# Binding the sheet of a Halobacteriales ester cyclase

A tryptophan lies on a β-strand of this Halobacteriales ester cyclase, its broad aromatic ring adjoining a patch of leucine, isoleucine, valine and methionine. A 66-residue minibinder covers the patch with a helix and runs its third strand alongside the target. Every structure and binding change described here comes from computation, not experiment.

Target sequence: MVTTTRENKDVVRHYIEDAWNEAALDLVEDLIAAEAPHHDPTLSDRPDGPAGRKQSIQVYHTACPDVHISIEEMVAEDDLVAVRWTGRGTHEGELMGIEPTGTEIEITGMSINRMNEGQIAETWEVYDTHGMLQQIGVLPKQPTG

Starting binder: MSEDILEFEIYYYERDENGNIRIYEIETFSFPRTEESLKKFMKLLLKIMKEAEKKGYLLTLKIKKR

Predicted starting complex, target first:
Amino acid sequence: MVTTTRENKDVVRHYIEDAWNEAALDLVEDLIAAEAPHHDPTLSDRPDGPAGRKQSIQVYHTACPDVHISIEEMVAEDDLVAVRWTGRGTHEGELMGIEPTGTEIEITGMSINRMNEGQIAETWEVYDTHGMLQQIGVLPKQPTG
Amino acid sequence: MSEDILEFEIYYYERDENGNIRIYEIETFSFPRTEESLKKFMKLLLKIMKEAEKKGYLLTLKIKKR
């Protein structure tokens, strides 16, 4: 596949909107390169490549069956695509060992994806893990402000 | 300064054997919500993420509400 920055953005959008949001695990095999590392400080101990990405998708879809990732901004340069996203869901299943609380979760994050030949070849994540844990009552909330 | 400003806090932390979280550094980034600024931030953030991983630090992010 010939890949421009626009084509790279299209692949990442397709992954988020169609594979991730819809839990279409078969699409993960198409869009994530074999052995692709996924640097997620919240979810460690996963294999590289599509298998680990499927595990990650299943974790969050199990915890929040209504989970949805909204793309707020997407930029691309060279072989990199960065996304700022907002994740929303209701805590209705076990999340990181925590029984469901019924709480609505809303957090923001950023992913940076290295693209190779029309596939996501490596991803770095950072997102509001502390805010998520605060929202479900595992960590003390900070004053607003 | 534009009303359309993005402001992030990045927390460096570690987790002990019992799952306790200790935060030891906070960096704040503020820039206009433009394609050019986001591209610059993408490159900077990637560098930060790689350094944190190399040093064994964990990162979390919080956006200041706008």

The tryptophan is the target's W124. The binder's L45, L46 and M49 meet the nonpolar surface that it forms with L80, M110, I112 and V126. Each candidate mutates the working design, meaning the best one yet found, and is compared with it.

## The third strand and the helix

The first candidate combines E53R in the helix with L59V and L61F in the third strand, and it underperforms badly in silico. The binder's L61 makes backbone hydrogen bonds to the target's Y127 and D128. F61 loses them and leans toward the target's G109 and M110, suggesting that the larger ring disrupts strand pairing. R53 also gives up a hydrogen bond to the target's H39, and the binder's K62 loses its salt bridge to D128. No single mutation can be blamed, and none is kept.

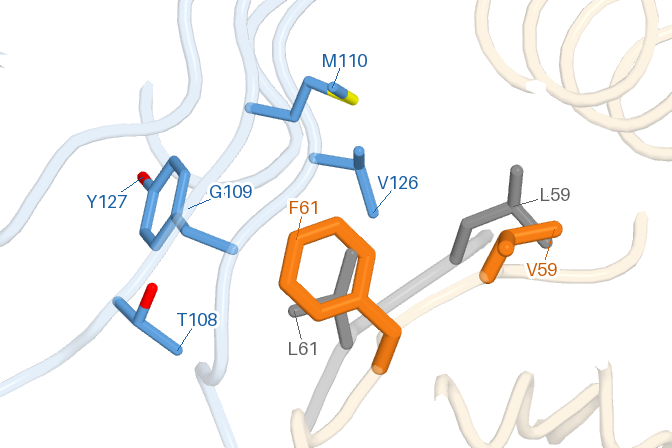
L61F and L59V near the target's G109, M110, V126 and Y127, with old side chains gray, new ones orange and target residues blue. The close-ups each come from a single predicted structure, whose polar contacts are dashed; a bond that most other predictions lack is treated as absent in the text.

L38N, in the helix, is predicted to weaken binding. The leucine rests against the target's E73 and V75. Asparagine still touches V75 and hydrogen-bonds to E73, but a polar amide is probably a poor substitute for leucine's nonpolar bulk here. L38 stays.

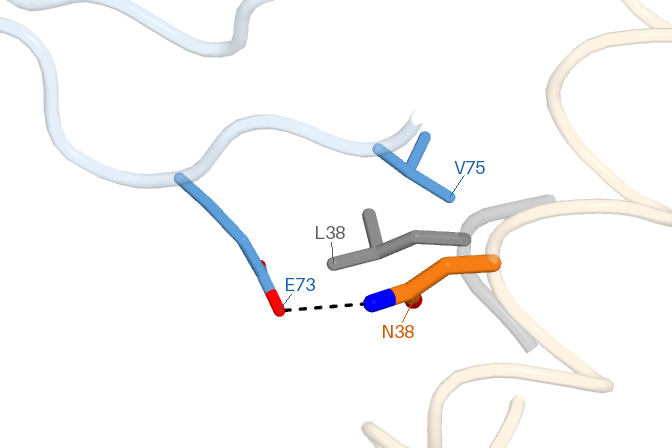
L38N beside the target's E73 and V75.

T60N, in the third strand, outperforms the working design in silico. Threonine hydrogen-bonds to the target's backbone at Y127 and T129. Asparagine bonds to the backbone at T129 and H130, and also to D128. Its amide reaches farther and can both donate and accept hydrogen bonds, which seems to suit the start of this target helix. The binder's Y11 picks up a hydrogen bond to H130 as well. T60N joins the working design.

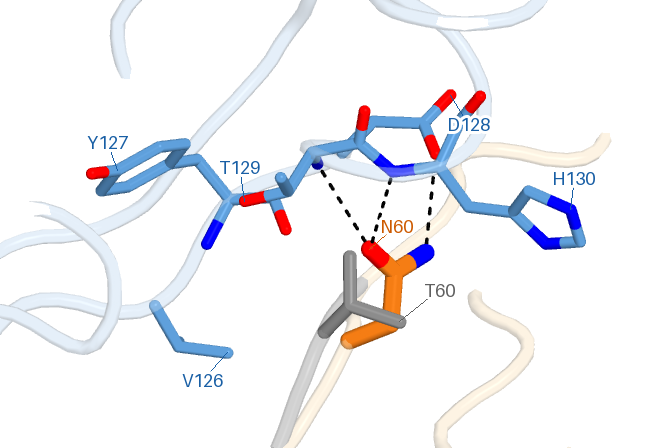
T60N alongside the target's V126, Y127, D128, T129 and H130.

## The rim of the interface

E35M, near the start of the binder's helix, leaves predicted binding about the same. The glutamate only grazes the target's K9 and V75, while methionine settles against V75. Elsewhere, the binder's Y11 loses its bond to the target's H130, and the binder's K39 parts from the target's E77. The mutation is not adopted.

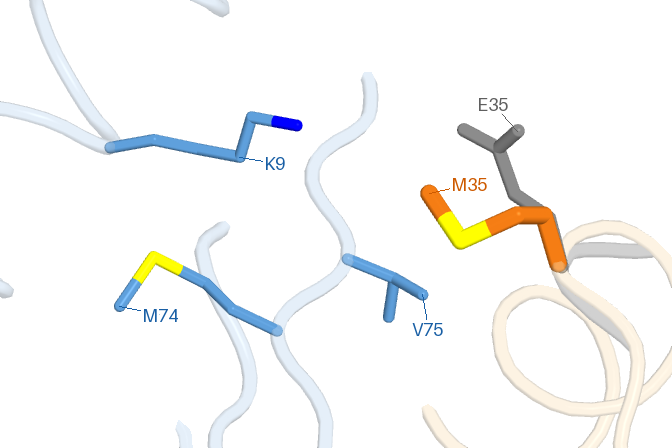
E35M near the target's K9, M74 and V75.

Next come I21K in the second strand, F41V in the helix and L58V in the third strand, which together perform on par with the working design in silico. K21 gives up the isoleucine's contact with the target's H130 and L139. The smaller V41 and V58 only skim the target's M110 and P41, respectively. These contacts may be dispensable, or offset as the binder's I63 meets the target's G109 and M110. The working design is unchanged.

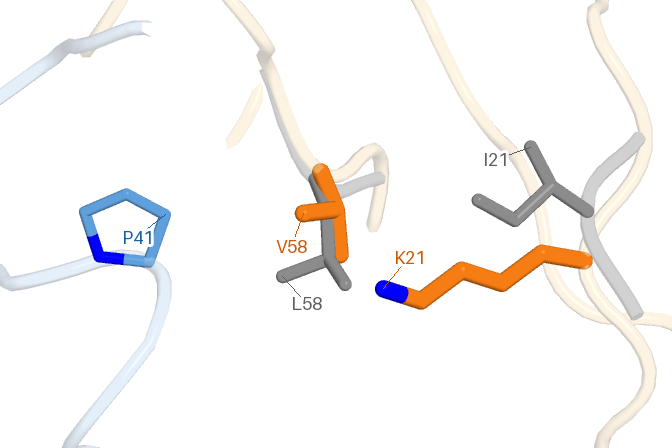
I21K and L58V with the target's P41, showing the old binder superimposed on the new pose.

## The strands and their neighbors

E9R in the first strand, with L61I and K62V in the third, is predicted to stabilize the complex. Position 9 has no lasting contact with the target before or after. I61 keeps the backbone bonds to the target's Y127 and D128, and V62 still touches D128, although the lysine's salt bridge is gone. Next door, the binder's I63 gains a backbone hydrogen bond to the target's T108. Isoleucine and valine are β-branched and favor extended backbones, so they may steady the strand, though their effects cannot be separated from that of E9R. All three mutations carry forward.

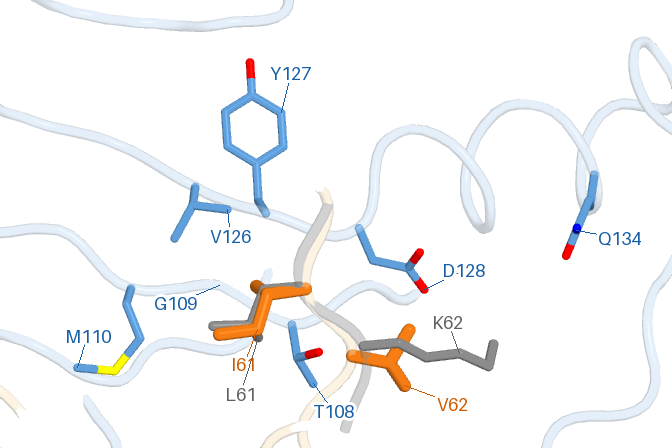
L61I and K62V near the target's T108, M110, V126, Y127 and D128.

Combining L46M and K50H in the helix with I63A in the third strand makes little difference to predicted stability. M46 holds the target's I112 and W124 but loses L80, and H50 lets go of W124. A63 touches less of the target than isoleucine does, yet keeps the backbone bond to T108 and adds one to R84. The binder's E53 also loses its hydrogen bond to the target's H39. Backbone bonding may compensate for these losses, but the set is not kept.

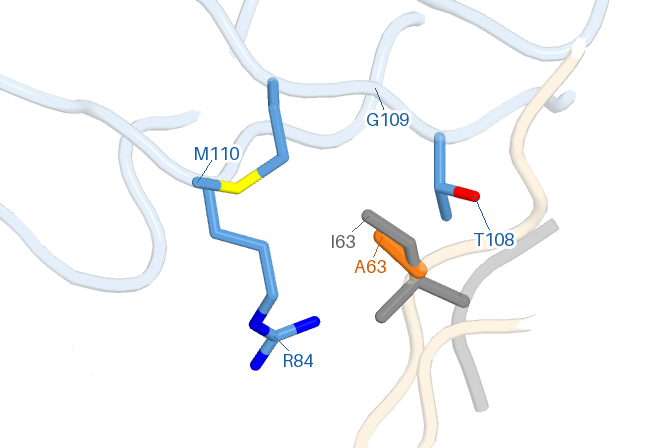
I63A beside the target's R84, T108, G109 and M110.

E25K reverses a charge on the second strand, with no appreciable change in predicted binding. Neither side chain engages the target. The binder's Y13 and I21 leave the target's H130, while its R9 and Y11 meet the target's tail at Q142, P143 and T144, apparently an even trade. E25 remains.

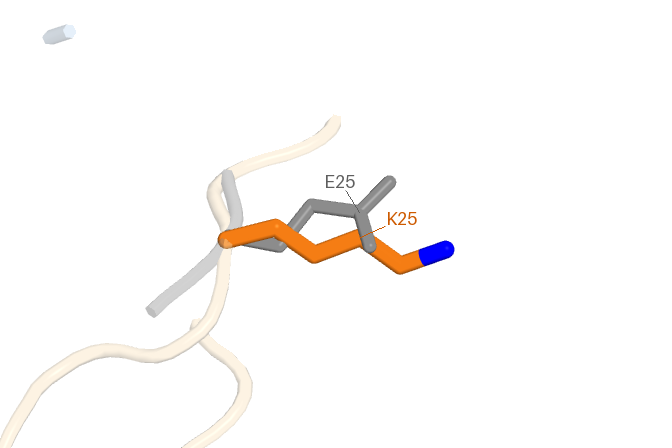
E25K, with no target residue close enough to draw.

## The acidic edge and the outer surface

With K43R in the helix, the candidate matches the working design in silico. The lysine already forms a salt bridge with the target's E77, and arginine's broader charged group reaches D78 too. Exposed salt bridges compete with water, which may explain why the extra one adds so little. The lysine is retained.

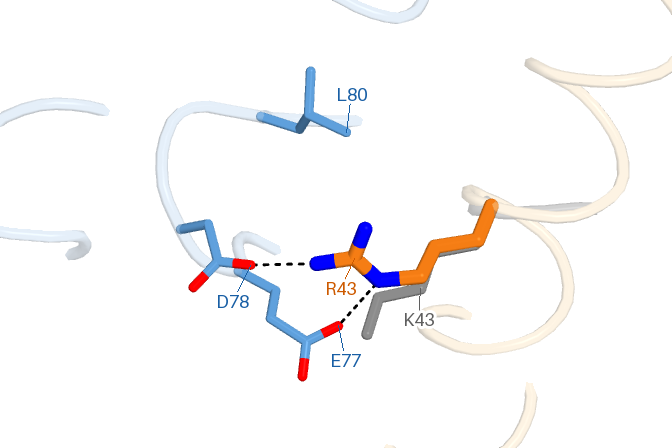
K43R near the target's E77, D78 and L80.

E17K, in a binder loop, is predicted neither to strengthen nor to weaken binding. Neither glutamate nor lysine makes a lasting contact there, so the charge probably matters little. E17 stays.

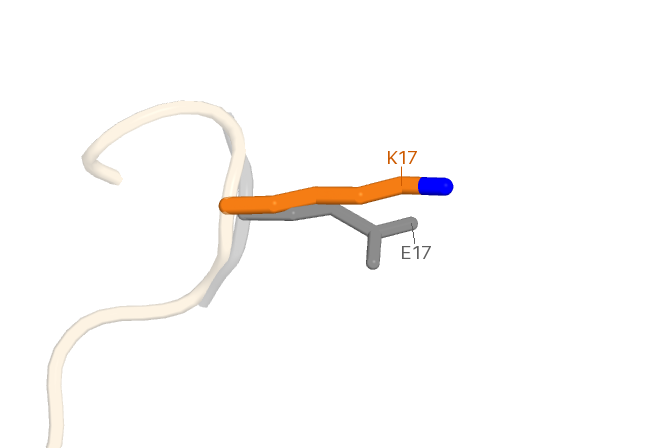
E17K, with no target residue within drawing range.

Adding E14L in the first strand to E25K and K43R leaves the complex about as stable in the model. Positions 14 and 25 stay clear of the target, while R43 bridges its E77 and D78 and touches L80. The binder's first strand again meets the target's tail as contacts with H130 and L139 slip. Two mutations that are neutral alone show no benefit in this combination either, and the set is dropped.

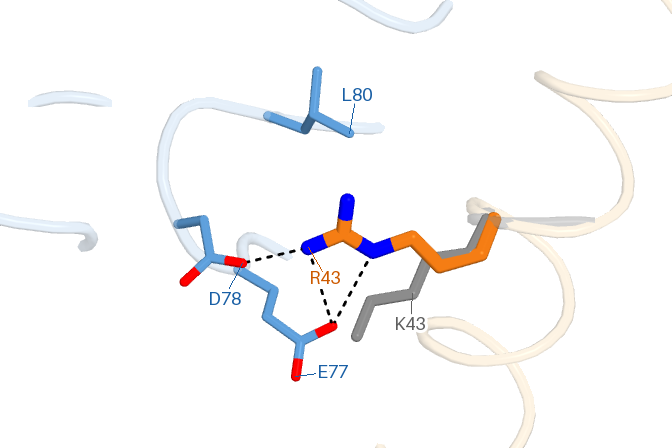
K43R, from the combination with E14L and E25K, near the target's E77, D78 and L80.

Another candidate joins K43R to I23L in the second strand and K64E in the third, and it too comes out level in silico. L23 reaches the target's P143, where isoleucine makes no lasting contact, and position 64 stays unengaged. R43 again pairs with the target's E77 and D78, while the binder's I21 loses H130 and L139. Contact with the tail once more brings no evident gain, so nothing carries forward.

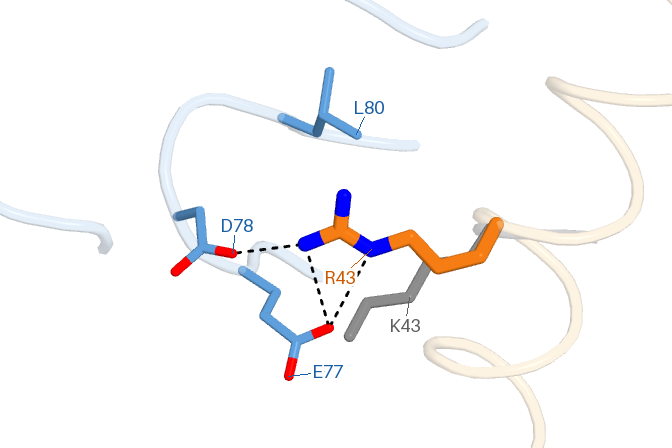
K43R, from the combination with I23L and K64E, near the target's E77, D78 and L80.

## Around the target's E73 and V75

R33K, in the loop before the binder's helix, barely shifts predicted binding. Lysine preserves the arginine's salt bridge to the target's E73, though it sits near the like-charged R84. Either positive side chain seems to serve, and R33 stays.

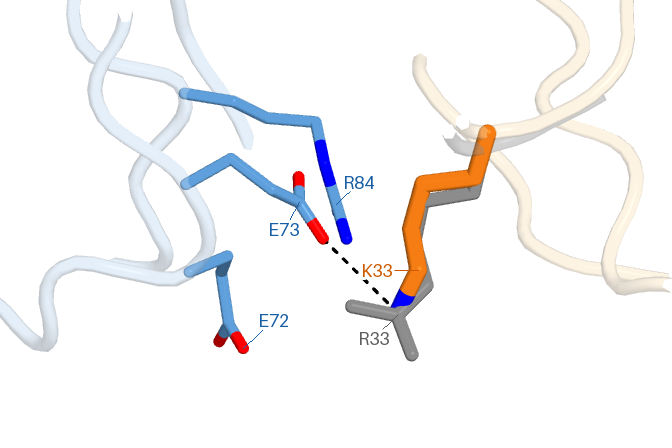
R33K near the target's E72, E73 and R84.

E35I, in the helix, also performs much like the working design in silico. Isoleucine only brushes the target's V75, and the glutamate's faint contact with K9 disappears. As with methionine, a nonpolar side chain seems to gain little at this peripheral position, so the glutamate remains.

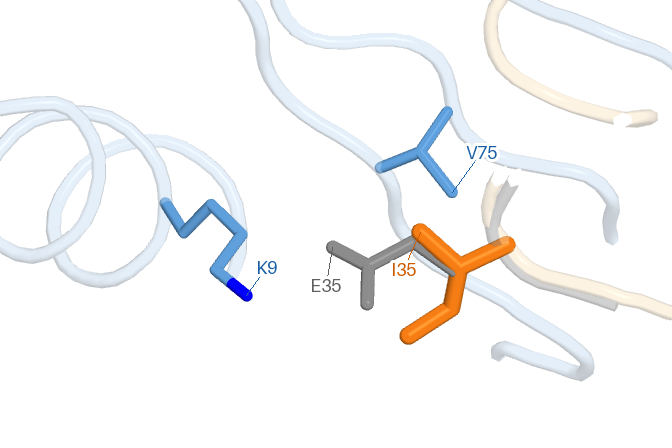
E35I near the target's K9 and V75.

## Along the helix to the third strand

L38V and F41W in the helix, with L59M in the third strand, are predicted to destabilize the complex severely. V38 keeps the target's V75 but no longer reaches E73. W41 merely grazes the target's M110, as the phenylalanine does, and M59 rests more firmly on V126 than the leucine. These small changes do not explain so large a drop. The bulky tryptophan might strain the binder's own fold, but that is conjecture. The candidate is set aside.

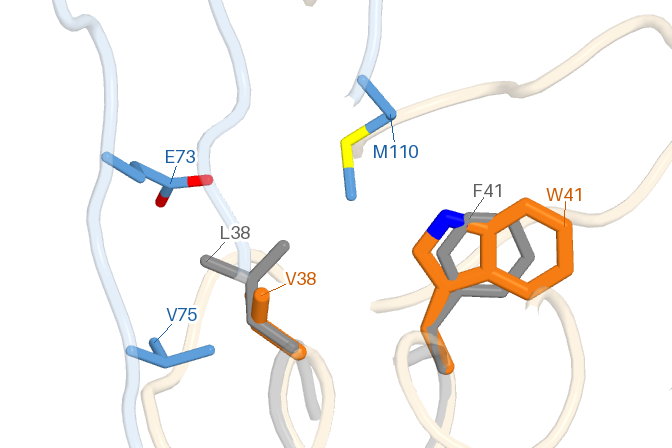
L38V and F41W near the target's E73, V75 and M110.

E53M in the helix, with L59M and N60T in the third strand, underperforms in silico. M53 touches the target's H39 but loses the hydrogen bond, and M59 again rests on V126. T60 gives up the asparagine's bonds to the target's D128, T129 and H130, leaving only glancing contacts. The earlier gain from T60N alone makes this reversal a likely contributor, though the other mutations may share the cost. The working design stands.

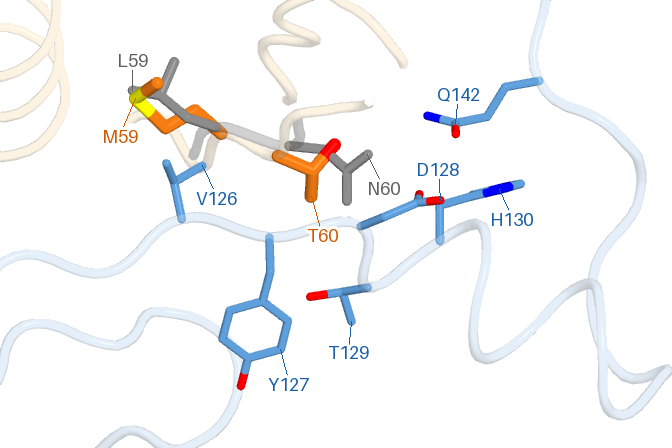
N60T and L59M near the target's V126, Y127, D128, T129 and H130.

## What this target wants from a binder

The best design carries E9R, T60N, L61I and K62V. It far outperforms the starting binder in silico, and its interface is modelled with confidence.

Final binder: MSEDILEFRIYYYERDENGNIRIYEIETFSFPRTEESLKKFMKLLLKIMKEAEKKGYLLNIVIKKR

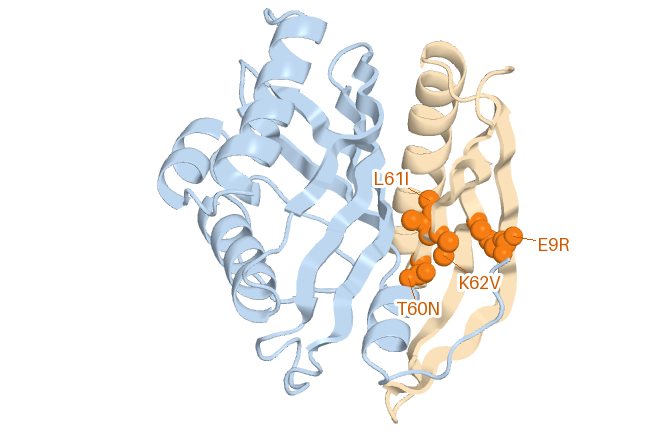
The final complex, with the target pale blue, the binder pale orange and side chains that differ from the start as orange spheres.

The predictions favor a nonpolar helix face paired with a hydrogen-bonded strand. The binder's M42, L45, L46 and M49 cover the target's L80, A82, M110, I112, W124 and V126, although of these binder residues only L46 is varied. Position 38 prefers leucine to asparagine against the target's E73 and V75.

On the binder's third strand, the clearest preference is asparagine at 60, bonding to the target's D128, T129 and H130. The β-branched I61 and V62 belong to a favored combination that preserves backbone pairing with the target's Y127 and D128 and adds a bond from I63 to T108. At binder positions 33 and 43, either lysine or arginine suits the target's E73 and E77, respectively.

The predictions argue against a polar amide at binder position 38 and against returning to threonine at 60. Large aromatics at 61, tryptophan at 41, valine at 38 and replacements for E53 or L59 deserve caution, since they appear only in combinations that underperform. Extra salt bridges at the rim, nonpolar side chains at 35 and charge reversals at 17 or 25 offer no predicted advantage.